User: The target is a gamma-glutamylcyclotransferase family protein from Sporomusaceae, possibly a single domain of it: MKTIVGSAECLVFVYGTLQEGQANEKVAASYVQKRWRGRIKGRLYHLTDRGYPAVLLEEEGVVWGECLQLKQPEKALQALDALEEYFGPDDVRNEYDRRRCLVCSDDGQEWKAYVYVWPQGKSLPKKTTVLPEGCWPAKRQIQRPPACLL

The starting minibinder is: NREKLLKEIKRELEELFGDDEFIDFFKIMMNLPGFNSDHVKKFRRRLKREADYLIEKIKKSGGSKEEIDFVKELEKRGDKLLKKFQKEFEKLQ

Where do they meet?

Advisor: The target offers a largely nonpolar helical patch around V27, A79, A82 and L83, along with Y52 and loop residues including N24, E85, F87, R93 and E95. The binder covers this site with its second and third helices and the loop between them. All structures and effects here are predictions and may not match real binding.

User: How would the binder fare with F25Q?

Advisor: Likely on par with the start, which remains the working design. In helix 2, F25 rests against target A82, E85 and F87. Glutamine keeps A82 and F87 and hydrogen-bonds to the target's Y86 backbone, perhaps offsetting the lost ring.

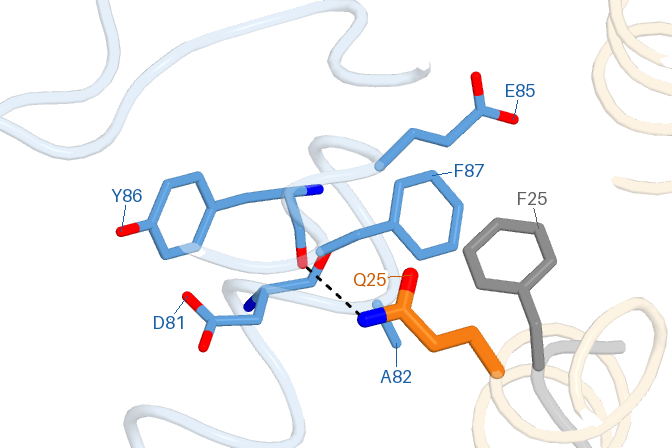
F25Q beside target A82, E85, Y86 and F87, with the old side chain gray, the new one orange and target residues blue. Only one of the repeated predictions is pictured each time, with dashes for its possible hydrogen bonds; the text follows the consensus of the predictions, so the two can differ.

User: Does F25Y bind less well than the working design?

Advisor: Yes, it is predicted to bind less well. Tyrosine keeps phenylalanine's contacts and adds a hydrogen bond to the target's A82 backbone, so the contacts don't explain the drop.

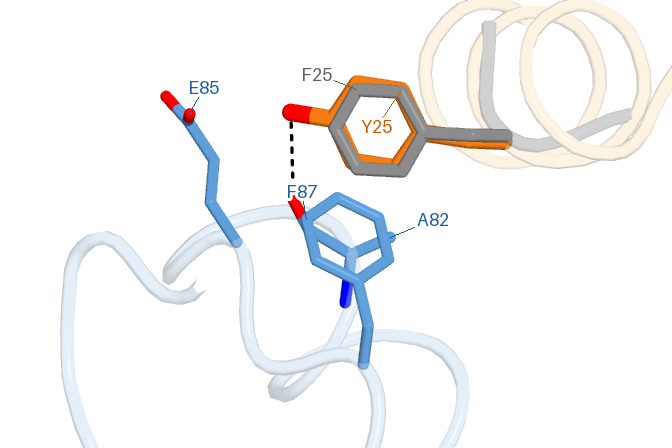
F25Y with target A82, E85 and F87.

User: Does E21Y/M29Q/K42N weaken or strengthen binding?

Advisor: It is expected to weaken it greatly, and no reliable pose emerges. Binder E21 and M29 only graze the target beforehand, while K42 in helix 3 bonds to the target's L83 backbone and pairs with E85. Losing that lysine may matter, but no substitution is isolated.

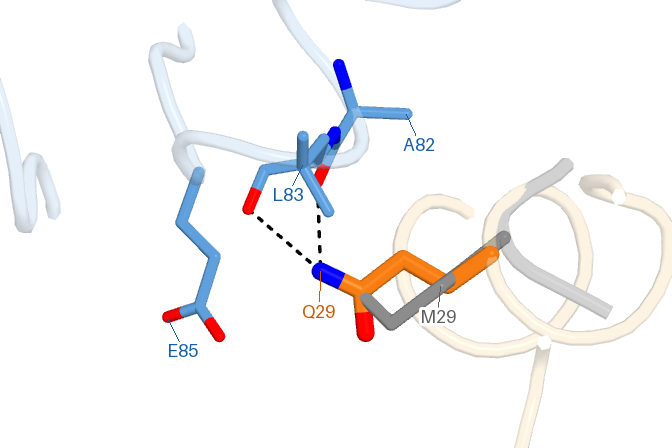
M29Q with target A82, L83 and E85.

User: Is F43M worse at binding?

Advisor: No, it is predicted to be better, and it becomes the working design. Neither side chain at this helix 3 position touches the target consistently. Flexible methionine might help the binder's helices settle together, though the contacts offer no explanation.

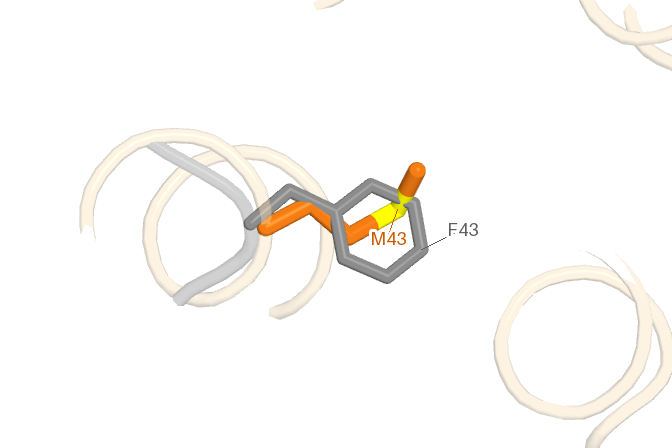
F43M, with no target residue close enough to draw.

User: I'm considering ordering K42L/R45L/Y53F. Does it bind better or worse?

Advisor: Far worse, by prediction. In helix 3, L42 touches target Y52 but cannot make lysine's polar bonds. L45 gives up arginine's hydrogen bond to Y52 and its contact with target R50, while F53 still lies against target V92 and R93. Lost polar bonds plausibly outweigh any relief of repulsion from R50.

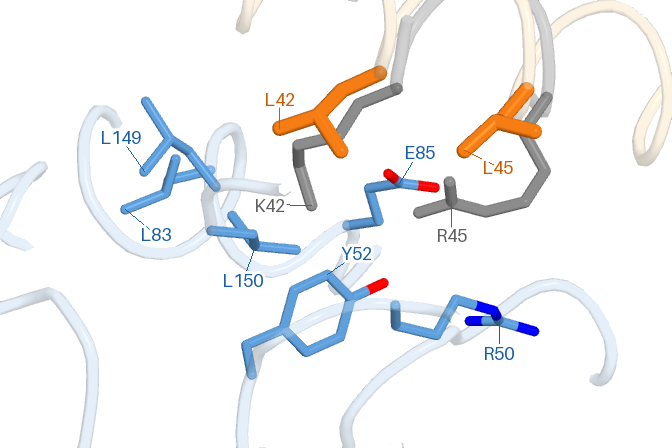
K42L and R45L with target R50, Y52, L83 and E85.

User: How would F25Q/M29K/H39M compare?

Advisor: Likely level with the working design, which stays. Q25 retains only target F87. K29 bonds to the target's A82 backbone and pairs with E85, which binder K42 releases. M39 trades histidine's hydrogen bond to target N24 for contact with L83, while binder N36 picks up N24. These exchanges may balance out.

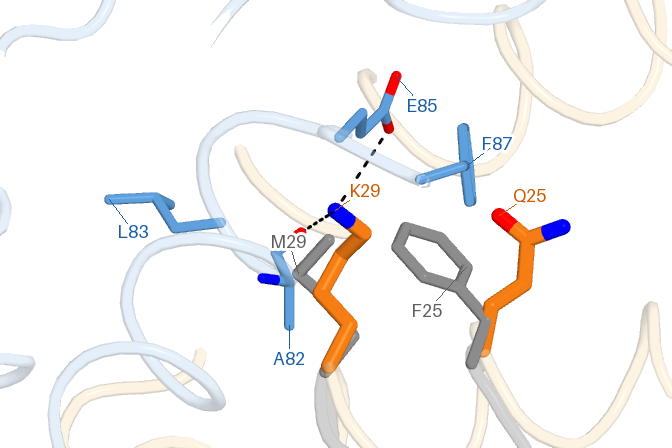
F25Q and M29K with target A82, L83, E85 and F87.

User: Does F25Q/F26L/G34V bind less well?

Advisor: No, modelled binding improves, making this the working design. Q25 touches target F87, and position 26 has no lasting target contact before or after. In the loop, V34 rests against target K26, which glycine hardly reaches. Binder M29 now meets target E85, while K42 and R46 lose their salt bridges to it. Valine's added nonpolar surface may help, but credit belongs to the combination.

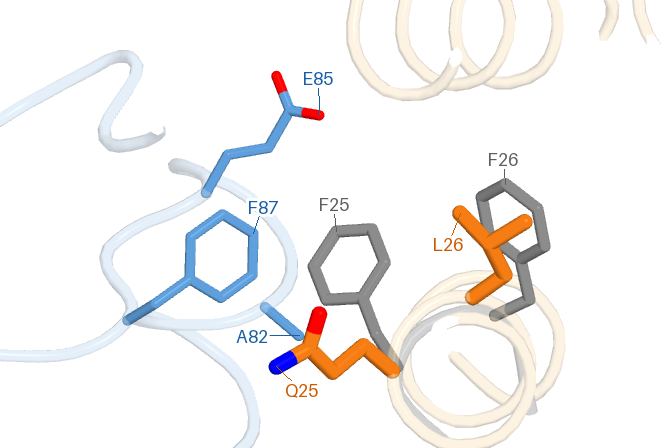
F25Q and F26L with target A82, E85 and F87.

User: Does K4R/R46L/I68V weaken or strengthen binding?

Advisor: Neither; predicted binding holds steady, and the working design stays. Binder positions 4 and 68, in helices 1 and 4, make no regular target contact. In helix 3, L46 lies against target F87 as arginine does, without a positive charge near target R93. Packing may count for more than charge there.

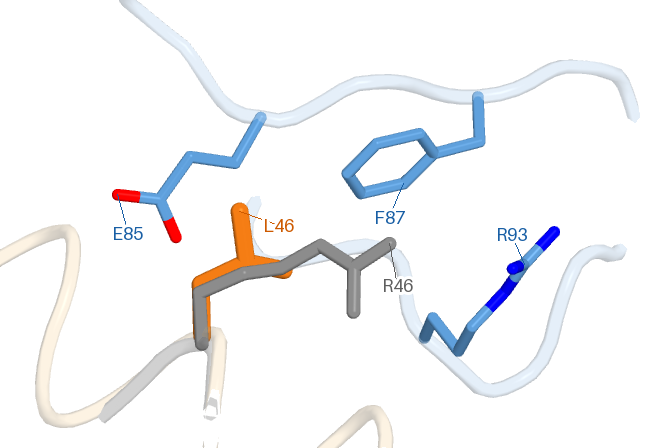
R46L with target E85, F87 and R93.

User: Is I28Y worse at binding?

Advisor: Yes, it is predicted to be much worse. I28 in helix 2 sits against target Q78 and A82. Tyrosine also reaches A79, but binder K42 loses target Y52. The larger ring may fit poorly against this helix and shift the binder.

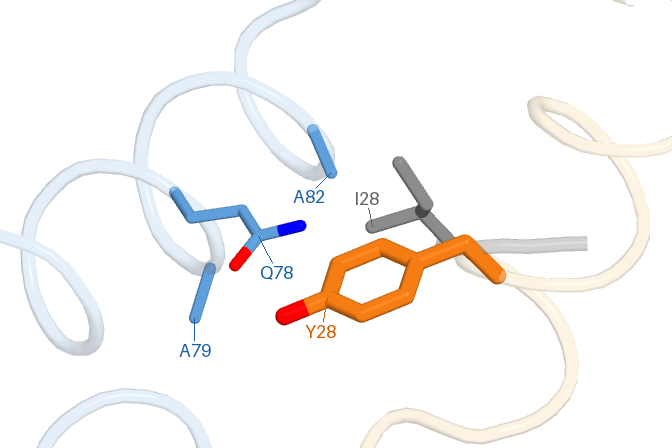
I28Y with target Q78, A79 and A82.

User: If I order M29K/D38Q/R46M, should I expect better or worse binding?

Advisor: Expect it to be far worse. K29 keeps methionine's contact with target E85, adding a salt bridge to it and hydrogen bonds to the A82 and L83 backbone. M46 keeps target F87 and gains E85, while position 38 has no stable contact either way. These apparent gains leave the decline unexplained.

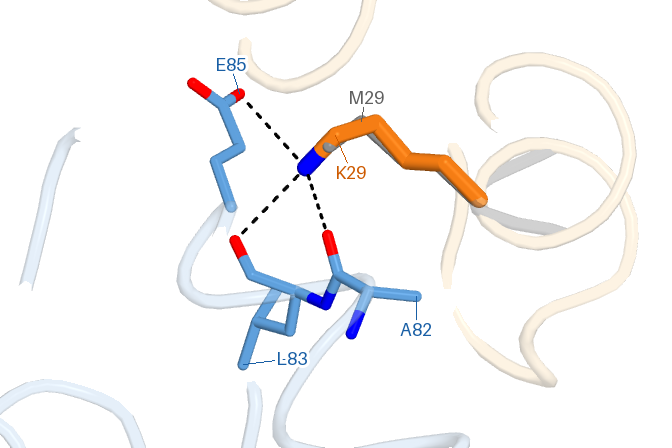
M29K with target A82, L83 and E85.

User: How would M29K fare alone?

Advisor: Likely far worse than the working design. Lysine pairs with target E85 and touches L83, while target E95 switches its salt bridge from binder R49 to K42. The added charge may disturb this network. Any penalty seems to depend on context, since the earlier F25Q/M29K/H39M combination holds level.

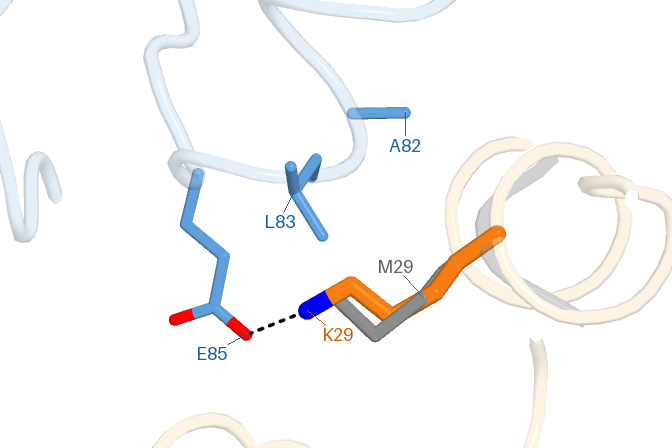
M29K alone, with target A82, L83 and E85.

User: Does R49K bind less well?

Advisor: Yes, predicted binding falls. R49 in helix 3 pairs with target E85 and E95 and hydrogen-bonds to the R93 backbone. Lysine keeps the salt bridges but loses that bond and sits near the target's positive K122. Arginine's broader, branched tip probably serves this cluster better.

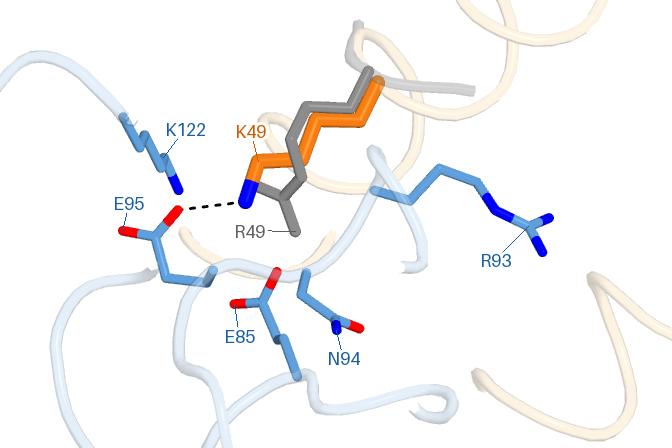
R49K with target E85, R93, E95 and K122.

User: Does H39M weaken or strengthen binding?

Advisor: It sharply weakens predicted binding. Methionine exchanges the hydrogen bond to target N24 for contact with L83, and the binder's loop contacts shift: L32 and P33 leave target V27, and V34 moves from K26 to N24 and V27. A bond to N24 may steady this region, which would fit the earlier level trial where binder N36 supplies one.

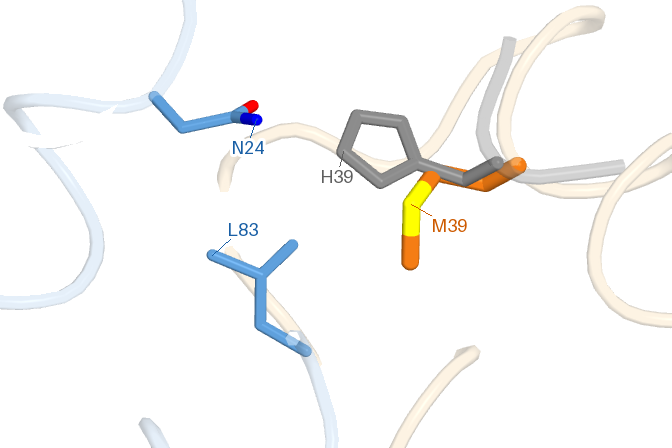
H39M with target N24 and L83.

User: Is E21P/M29K/D38Q worse at binding?

Advisor: Yes, far worse in the prediction. P21, in helix 2, just brushes target F87 and R93, where glutamate has no steady contact. K29 pairs with target E85 and touches A82, and Q38 makes no lasting contact. Binder H39 also loses target N24. M29K is harmful alone in this working design, so the other substitutions need not be responsible.

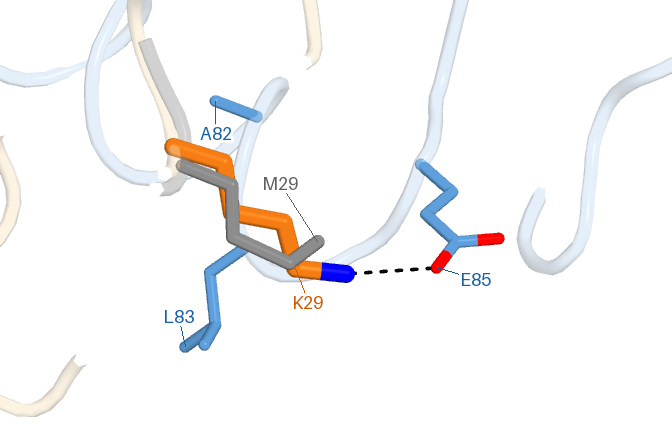
M29K from E21P/M29K/D38Q, with target A82, L83 and E85.

User: Would ordering K59R get me better or worse binding?

Advisor: Neither; it is expected to be about the same, so the working design stays. This helix 3 substitution preserves charge, and neither side chain engages the target.

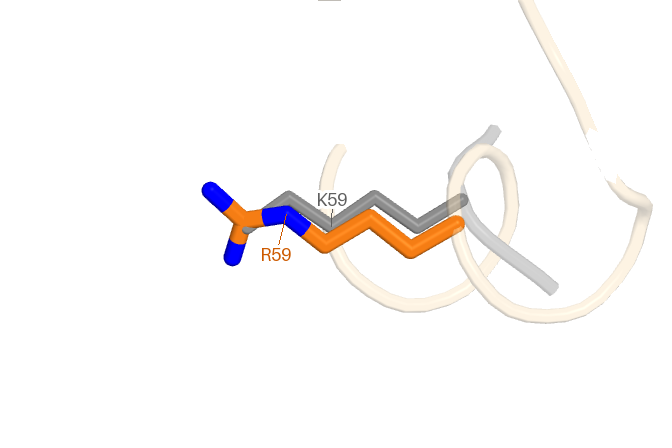
K59R, with no target residue near enough to show.

User: Which design is best overall?

Advisor: The one carrying F25Q/F26L/G34V/F43M, which has a confidently modelled interface and is predicted to bind far better than the start: NREKLLKEIKRELEELFGDDEFIDQLKIMMNLPVFNSDHVKKMRRRLKREADYLIEKIKKSGGSKEEIDFVKELEKRGDKLLKKFQKEFEKLQ

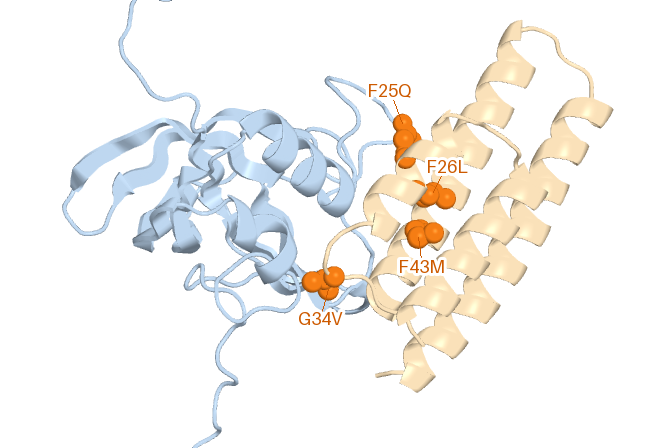
The final complex, with the target pale blue, the binder pale orange and side chains that differ from the start as orange spheres.

User: What does this target want from a binder?

Advisor: The predictions favor nonpolar side chains along helix 2 and the loop: I28 against target Q78 and A82, M29 against E85, L32 and P33 around V27, and V34 against K26. Beside target F87, binder position 25 accepts glutamine or phenylalanine, and position 46 appears to tolerate leucine. Methionine is favored at binder position 43, despite making no steady target contact.

Along helix 3, they favor polar partners: H39 for target N24, and R49 for E85, E95 and the R93 backbone. Binder K42 and R45 meet target Y52, and E50 and Y53 meet R93, though none of these is tested alone.

They disfavor tyrosine at binder positions 25 and 28 and, in the final design, lysine at 29 or 49 and methionine at 39. An added salt bridge or hydrogen bond does not by itself bring better predicted binding.